# Side-chain swaps in an antibody Fv against a DUF1874 domain-containing protein

The target was a DUF1874 domain-containing protein: MKYLLNSAVITTPGVYEYRLITPKQAREWYSNDVISTIGYEETASALSLLLGHPVAVNRITIKMNRGDEALVFRLVLPPGSPRIDPKDKGQIMQHVNAGHWELGLLRKIGE

The starting Fv, numbered sequentially along each chain, was: VH: DVQLQESGPSLVKPSQTLSLTCSVTGDSITNGFWSWIRKFPGNRLEYMGYVGIDDIKYYNPSLKSRISITRDTSKNQYYLDLNSVTTEDTATYYCANTYLDYWGQGTLVTVSA VL: DIVLTQSPATLSVTPGNSVSLSCRASQSVYSVLHWYQQKSHESPRLLIKYASERLSGIPSRFSGSGSGTDFTLSINSVETEDFGMYFCQQSLTFPYTFGGGTKLEIK

In silico complex, binder last:
Amino acid sequence: MKYLLNSAVITTPGVYEYRLITPKQAREWYSNDVISTIGYEETASALSLLLGHPVAVNRITIKMNRGDEALVFRLVLPPGSPRIDPKDKGQIMQHVNAGHWELGLLRKIGE
Amino acid sequence: DVQLQESGPSLVKPSQTLSLTCSVTGDSITNGFWSWIRKFPGNRLEYMGYVGIDDIKYYNPSLKSRISITRDTSKNQYYLDLNSVTTEDTATYYCANTYLDYWGQGTLVTVSA
Amino acid sequence: DIVLTQSPATLSVTPGNSVSLSCRASQSVYSVLHWYQQKSHESPRLLIKYASERLSGIPSRFSGSGSGTDFTLSINSVETEDFGMYFCQQSLTFPYTFGGGTKLEIK
């Protein structure tokens, strides 16, 4: 299974590989059967700009099985930045445009 | 605020290419995803595909290589080309935004000899 | 493709009565299911997104419920302006798919 995650949050114990990737690599990884777990429309909209594909809002918790993969999107704010409201699309888009984010590929490789 | 309007011929002959234009006002198409949907006689709706950011595209596999969706950001328009049409392609064609909350009025295209 | 099956195909109702429209998915769509109204000679109008979130400007007599594979659109005290077609649609995966529709008509 392939997922979209809004944080590098591990949902089940196990052995995981995690590495940062570029938007180009994320777009190459993407497939139409990916399951979103993005909980806010504002975040889904921002991630869709990086992926080049629409991202659904789907407020679920998943359990990754061995062989599952996830694209992890997270904001990485400069030191001293105020907290942002996850429902404020303007703040989110400002940081996305400024490059204040990471994309990572998470793989569950063992139990 | 966002408005979409389909335009193009209402009659197309079998084996020809069906070509439609969607004109978008109230928003720029540059950073969005722009869809085509059709409604057949008998009320069956089919999602055809989209064109989006950086000209990334999605086409429903049911249309295979017959479909092309393109855009012209300078005109704020996007287009549908459907090749080798048959009478089974007779439908009302809609343009719509990514989340299908803004739709055009639809245009009926009849495919007949 | 995810198949959405709507029932009944036609629903005749006297204004003032309440109705429920069913949509069943061939596999779980979680809550990534939406409801549209389409009146004659109009384009579809989004009523409910994500199973239960009514859009701004949609009357409170419309409500949605369900998750997974079974979904319901409820209309309490149907008004004459409510007659038309109703479609469910999933946006969990591509291609997006629509149900076959329920026609709501005056009895």

All structures and effects on binding were computed from a model of the interface, and none was measured.

## Tyrosine in place of light-chain Leu92

In the predictions, tyrosine in place of light-chain Leu92 appeared to compromise binding severely. The leucine, in CDR-L3, had rested against target Ile35, whereas the variant could not be placed reliably. A rigid aromatic ring may have fitted poorly there. The starting design remained the parent.

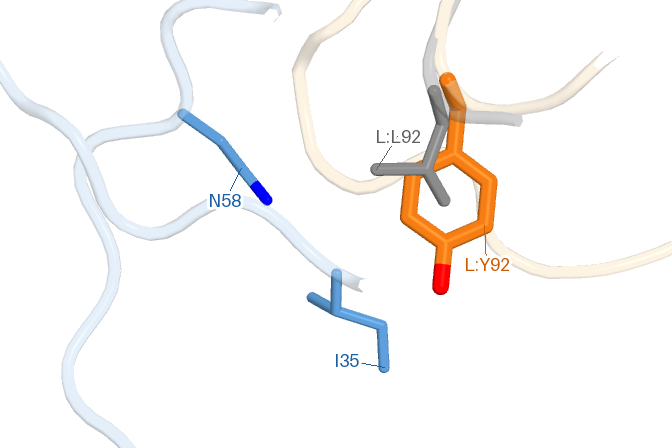
Tyrosine (orange) in place of light-chain Leu92 (gray), with target Ile35 and Asn58 (blue). Here and below, any dashes link polar atoms that lie close in one sampled model; a bond that most other predictions lack is treated as absent in the text.

## Arginine in place of light-chain Leu92

Introducing arginine in place of light-chain Leu92 brought no clear shift in predicted binding, and the parent stood. Its contact with target Ile35 gave way to hydrogen bonds with the backbone of target Asp33 and Val34. Target Asn32 gained hydrogen bonds to light-chain Thr93 but lost packing against heavy-chain Tyr58 and light-chain Phe94, so gains and losses may have cancelled.

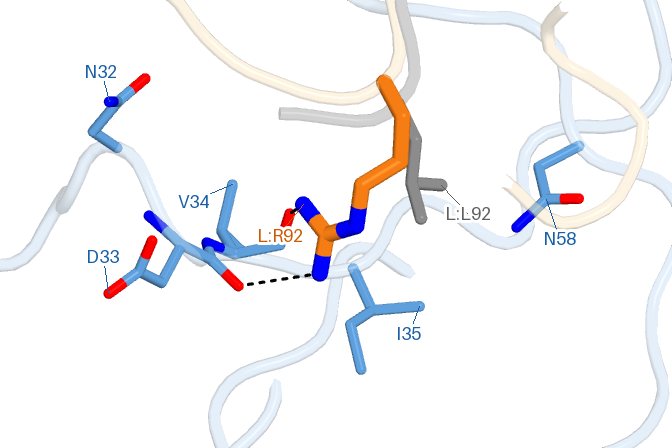
Arginine in place of light-chain Leu92, with target Asn32, Asp33, Val34 and Ile35.

## Serine in place of heavy-chain Asn31, phenylalanine in place of light-chain Tyr50

Serine in place of heavy-chain Asn31, with phenylalanine in place of light-chain Tyr50, was predicted to weaken binding greatly. The asparagine had only grazed target Leu49, while the tyrosine had lain against target Val57 and hydrogen-bonded to its backbone. Losing the hydroxyl was a plausible cause, but the swaps were not separated and no dependable structure emerged.

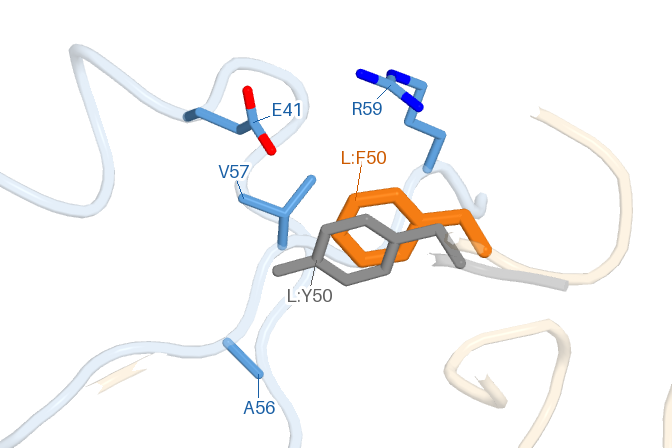
Phenylalanine in place of light-chain Tyr50, with target Glu41, Ala56, Val57 and Arg59.

## Arginine and valine in place of heavy-chain Tyr50 and Ile56

As modelled, arginine in place of heavy-chain Tyr50 and valine in place of heavy-chain Ile56 appeared to impair binding badly. In CDR-H2, the tyrosine had hydrogen-bonded to target His53 and touched target Pro54, while the isoleucine had met target Arg27 and Gly52. The variant's placement was uncertain, and this step could not single out either swap.

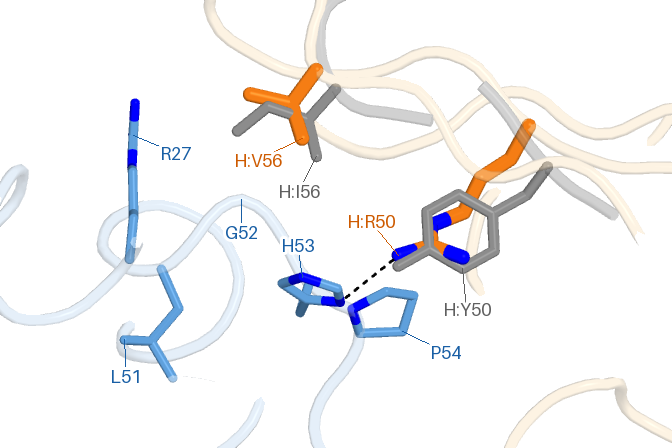
Arginine and valine in place of heavy-chain Tyr50 and Ile56, with target Arg27, Gly52, His53 and Pro54.

## Valine in place of heavy-chain Thr98, leucine in place of light-chain Ser31

Valine in place of heavy-chain Thr98 and leucine in place of light-chain Ser31 produced a decline in computed binding. Like their predecessors, the valine met target Pro54 and the leucine skimmed target Asn58. The proline gained contact with heavy-chain Tyr99 and lost it with light-chain Phe94, an exchange that did not clearly explain the decline.

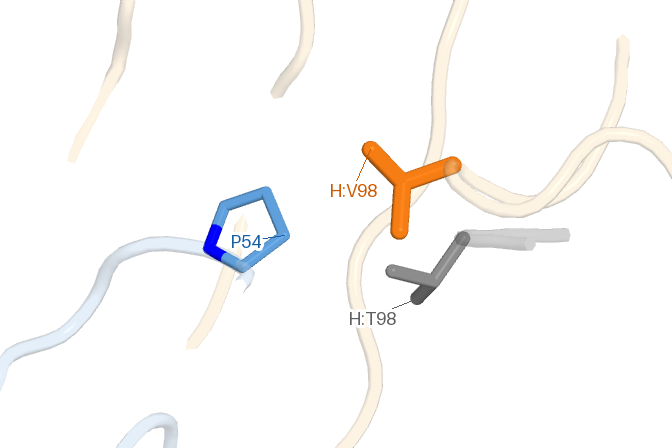
Valine in place of heavy-chain Thr98, with target Pro54.

## Valine in place of light-chain Tyr30

Valine in place of light-chain Tyr30 was predicted to weaken binding sharply. The CDR-L1 tyrosine had lain across target Asn58 and Ile60, and the variant found no convincing orientation. Valine was probably too short to cover the same surface.

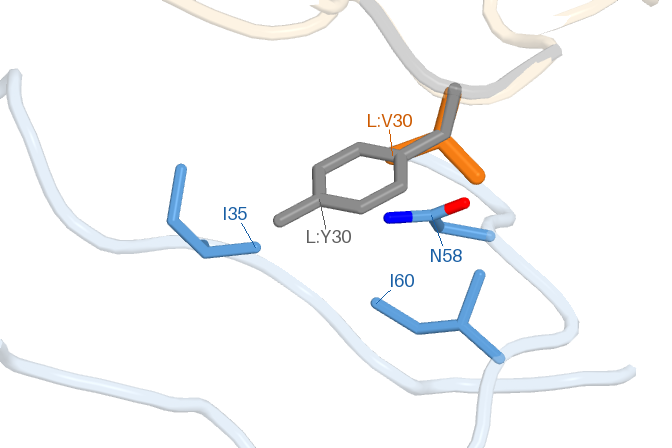
Valine in place of light-chain Tyr30, overlaid on the parent's pose, with target Ile35, Asn58 and Ile60.

## Asparagine in place of heavy-chain Asp54

By computation, asparagine in place of heavy-chain Asp54 appeared to compromise binding severely. The CDR-H2 aspartate had formed a salt bridge with target Arg27, and the variant gave no trustworthy complex. Because asparagine is similar in size but neutral, the result suggested that the charge itself mattered.

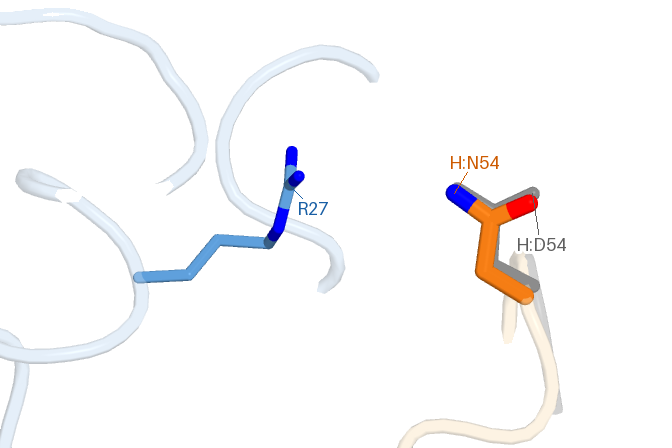
Asparagine in place of heavy-chain Asp54, with target Arg27.

## Asparagine in place of heavy-chain Phe33

Putting asparagine in place of heavy-chain Phe33 brought a steep fall in predicted binding. The CDR-H1 ring had nestled against target Ser48, Gly52, His53 and Pro54. Asparagine held no lasting contact, the Fv shifted, and light-chain Phe94 lost its packing with target Asn32. The broad nonpolar ring seemed to have helped seat the whole binder.

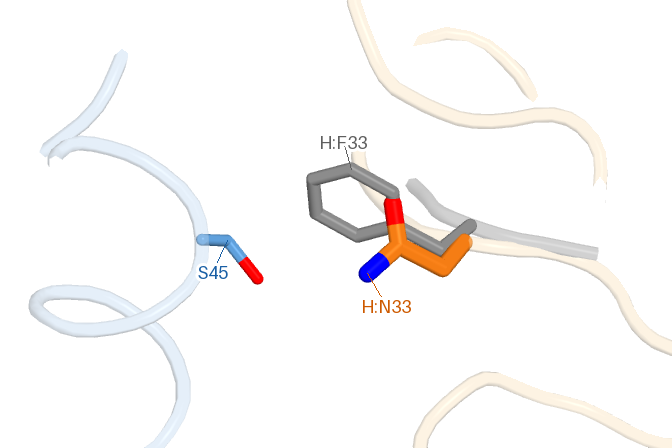
Asparagine in place of heavy-chain Phe33, with the parent overlaid on the new pose and target Ser45 shown.

## Arginine in place of light-chain Thr93

Arginine in place of light-chain Thr93 was predicted to strengthen binding, and this variant became the parent. Both residues lay against target Asp33, while neighbouring light-chain Leu92 lost its contact with target Ile35. No salt bridge appeared, so the contacts did not explain the gain, although a positive charge near the aspartate may have helped.

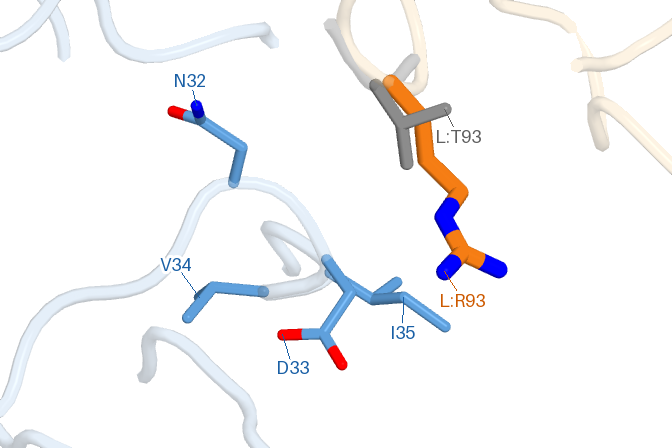
Arginine in place of light-chain Thr93, with target Asn32, Asp33, Val34 and Ile35.

## Arginine in place of heavy-chain Tyr50

In the model, arginine in place of heavy-chain Tyr50, now the only swap, appeared to undermine binding greatly. Contact with target Pro54 survived, but the hydrogen bond to target His53 did not, and heavy-chain Asn31 drew away from target Leu49. A flexible cation was apparently a poor substitute for a ring holding a hydroxyl in position.

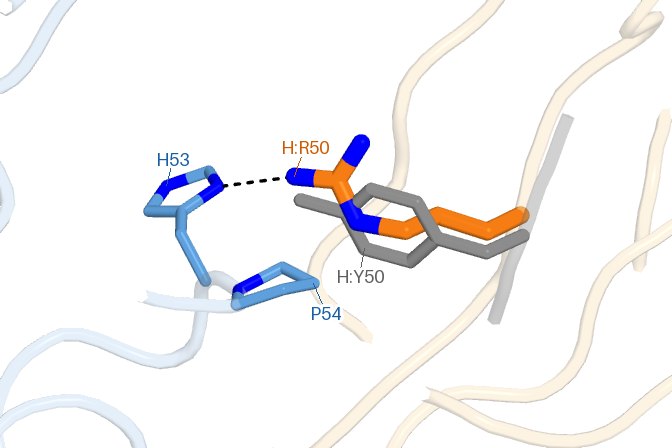
Arginine in place of heavy-chain Tyr50, with target His53 and Pro54.

## Tyrosine and asparagine in place of heavy-chain Phe33 and Thr98

Tyrosine in place of heavy-chain Phe33, with asparagine in place of heavy-chain Thr98, gave a large decline in expected binding. The tyrosine kept the ring's contacts and added hydrogen bonds to the backbone of target Ser48, Gly52 and His53. The asparagine lost threonine's contact with target Pro54, and packing elsewhere against target Leu49 and Arg27 lapsed. Whichever swap was responsible, extra hydrogen bonds did not ensure a better prediction.

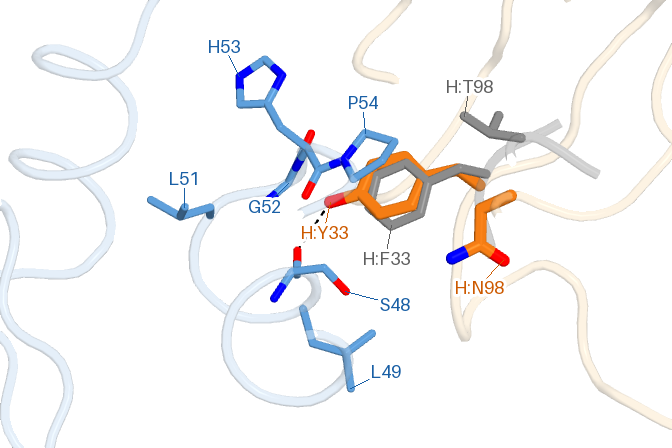
Tyrosine and asparagine in place of heavy-chain Phe33 and Thr98, with target Ser48, Gly52, His53 and Pro54.

## Arginine in place of light-chain Leu92, beside Arg93

Arginine in place of light-chain Leu92 was this time predicted to strengthen binding, and was carried forward. The parent's leucine only brushed target Asn58, whereas arginine hydrogen-bonded to the backbone of target Asp33 and Val34. Light-chain Arg93 also gained a salt bridge with target Asp33. The once neutral swap may have benefited from its new neighbour, and from leucine having little packing left to lose.

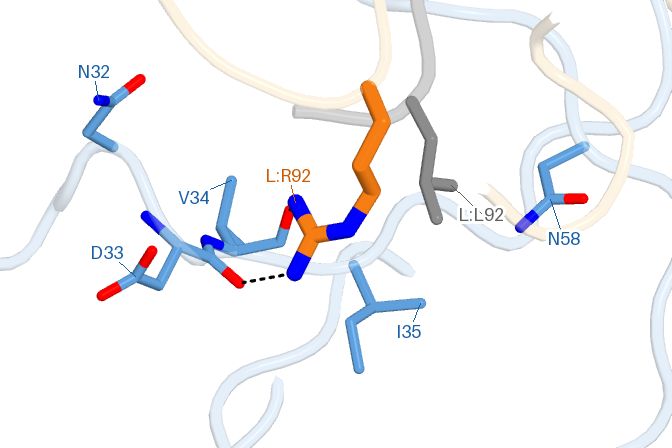
Arginine in place of light-chain Leu92, with target Asp33, Val34, Ile35 and Asn58.

## Valine and threonine in place of heavy-chain Ile53 and Lys57

Valine in place of heavy-chain Ile53 and threonine in place of heavy-chain Lys57 appeared neutral in the predictions, and were not kept. Valine preserved isoleucine's contact with Leu49 on a target helix, and neither lysine nor threonine engaged the target steadily. A slightly smaller aliphatic group seemed sufficient against that leucine.

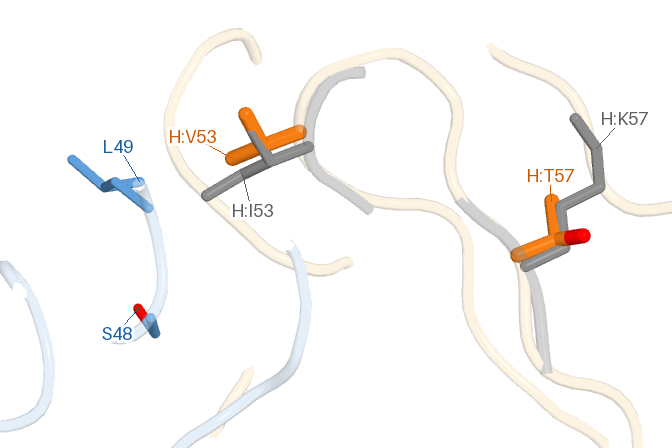
Valine and threonine in place of heavy-chain Ile53 and Lys57, with target Ser48 and Leu49.

## Aspartate in place of heavy-chain Gly32

Introducing aspartate in place of heavy-chain Gly32 led to a decline in modelled binding. Neither residue made sustained contact with the target. Amid some gains elsewhere, heavy-chain Asn31 parted from target Leu49 and light-chain Phe94 from target Pro54. The cost was presumably indirect, perhaps because CDR-H1 relied on glycine's small size or flexibility.

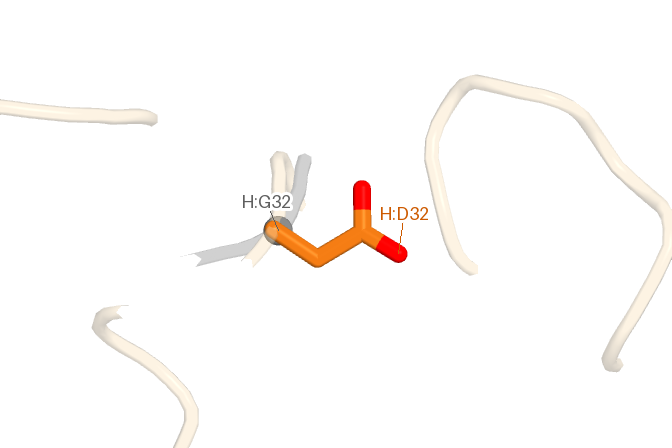
Aspartate in place of heavy-chain Gly32, with no target residue near enough to show.

## Isoleucine in place of light-chain Ser31

Isoleucine in place of light-chain Ser31 was predicted to weaken binding greatly. The serine had made only glancing contact with target Asn58, and the variant yielded no reliable structure to explain the loss. Together with the earlier paired step involving leucine, this hinted that bulky nonpolar groups suited this CDR-L1 position poorly.

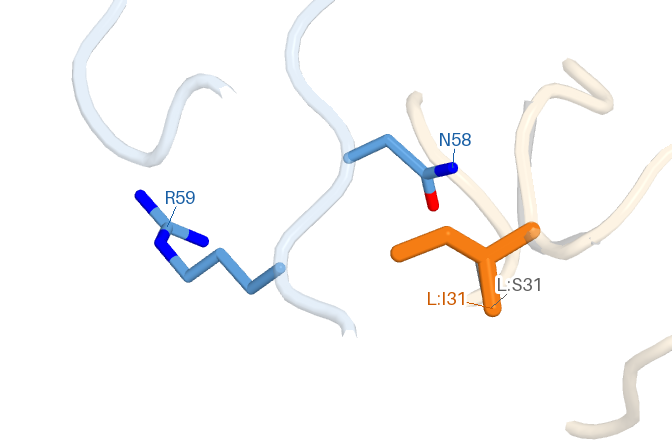
Isoleucine in place of light-chain Ser31, overlaid on the parent's pose, with target Asn58 and Arg59.

## Phenylalanine in place of light-chain Tyr96

As computed, phenylalanine in place of light-chain Tyr96 appeared to compromise binding. The CDR-L3 tyrosine had just reached target Pro54, and without its hydroxyl the ring kept no steady contact. So small a change did not fully account for the result.

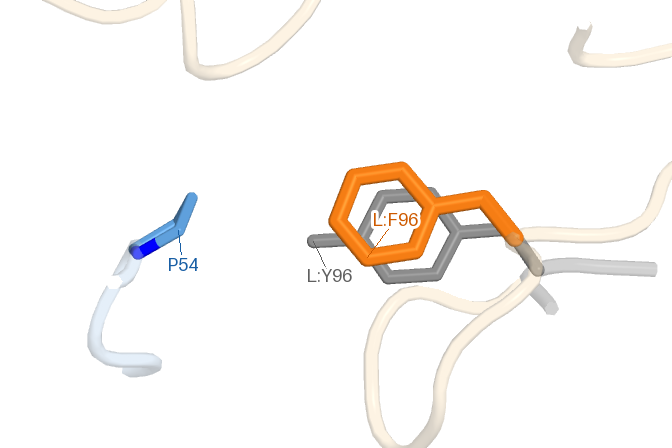
Phenylalanine in place of light-chain Tyr96, with target Pro54.

## Arginine in place of heavy-chain Phe33

With arginine in place of heavy-chain Phe33 came a large drop in predicted binding. The swap removed the ring that had covered target Ser48 and Gly52 through Pro54, and the Fv could no longer be positioned with confidence. Like asparagine, arginine probably lacked the nonpolar face this patch favored.

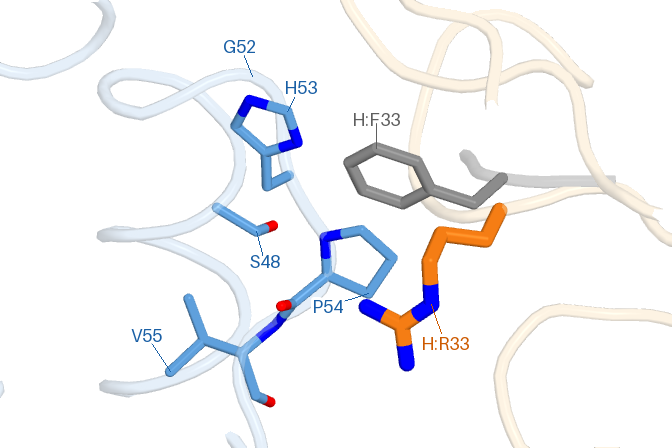
Arginine in place of heavy-chain Phe33, overlaid on the parent's pose, with target Ser48, Gly52, His53 and Pro54.

## Threonine and leucine in place of light-chain Glu53 and Phe94

Threonine in place of light-chain Glu53 and leucine in place of light-chain Phe94 were together predicted to strengthen binding, and both were kept. Threonine gave up a salt bridge with target Arg59 and made no steady contact. Leucine retained the hydrogen bond from its own backbone to target Asn32, but not the ring's contact with target Pro54.

Light-chain Val32 and Lys49 gained packing against target Ala56 and Glu41, respectively, while heavy-chain Tyr50 lost its hydrogen bond to target His53 and heavy-chain Thr98 left target Pro54. Removing a negative charge seen earlier near target Glu41 may have helped, but neither swap could be credited alone.

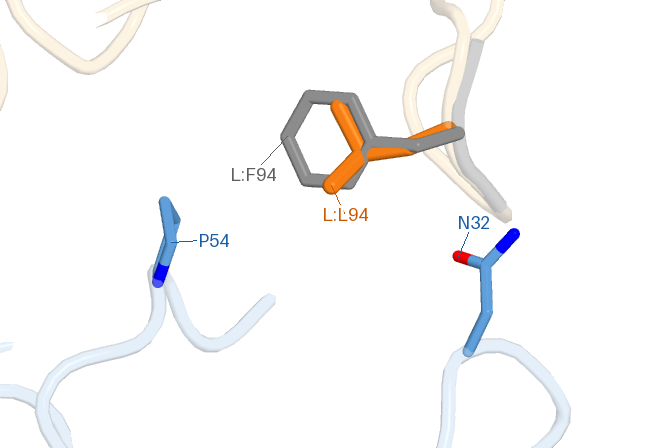
Leucine in place of light-chain Phe94, with target Asn32 and Pro54.

## The resulting design and the target's preferences

The best design carried light-chain Thr53, Arg92, Arg93 and Leu94, with the heavy chain unchanged. Its interface was modelled with confidence, and its predicted binding was far better than at the start.

Its sequence was: VH: DVQLQESGPSLVKPSQTLSLTCSVTGDSITNGFWSWIRKFPGNRLEYMGYVGIDDIKYYNPSLKSRISITRDTSKNQYYLDLNSVTTEDTATYYCANTYLDYWGQGTLVTVSA VL: DIVLTQSPATLSVTPGNSVSLSCRASQSVYSVLHWYQQKSHESPRLLIKYASTRLSGIPSRFSGSGSGTDFTLSINSVETEDFGMYFCQQSRRLPYTFGGGTKLEIK

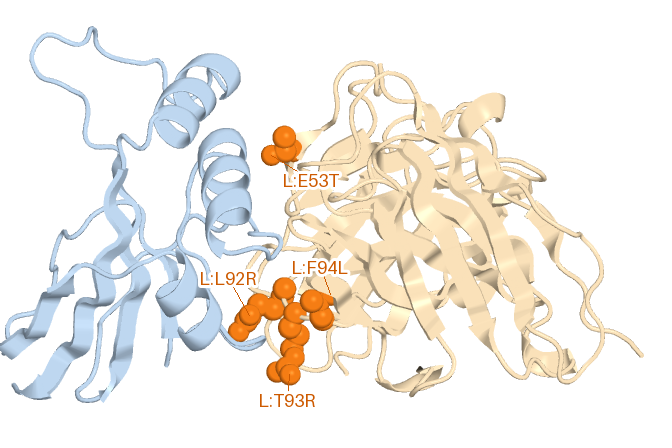
The final complex, with the target pale blue, the binder pale orange and side chains that differ from the start as orange spheres.

In the heavy chain, the predictions favored a nonpolar aromatic ring at 33 against target Ser48 and Gly52 through Pro54, a negative charge at 54 opposite target Arg27, and an aliphatic group at 53 beside target Leu49. They preferred tyrosine to arginine at heavy-chain 50, perhaps for its ring, since the best design did without its hydrogen bond.

In the light chain, they favored a large aromatic residue at 30 over target Asn58 and Ile60, and arginines at 92 and 93 to engage the backbone and charge around target Asp33. Light-chain Thr53 and Leu94 were favored as a pair, and light-chain Tyr50 seemed worth keeping for its bond to the backbone of target Val57.

The predictions argued against neutralizing heavy-chain Asp54, putting asparagine or arginine in place of heavy-chain Phe33, shortening light-chain Tyr30, or placing tyrosine at light-chain 92. They also favored leaving heavy-chain Gly32 and light-chain Ser31 small and keeping the hydroxyl of light-chain Tyr96, even though these residues made little or no contact with the target.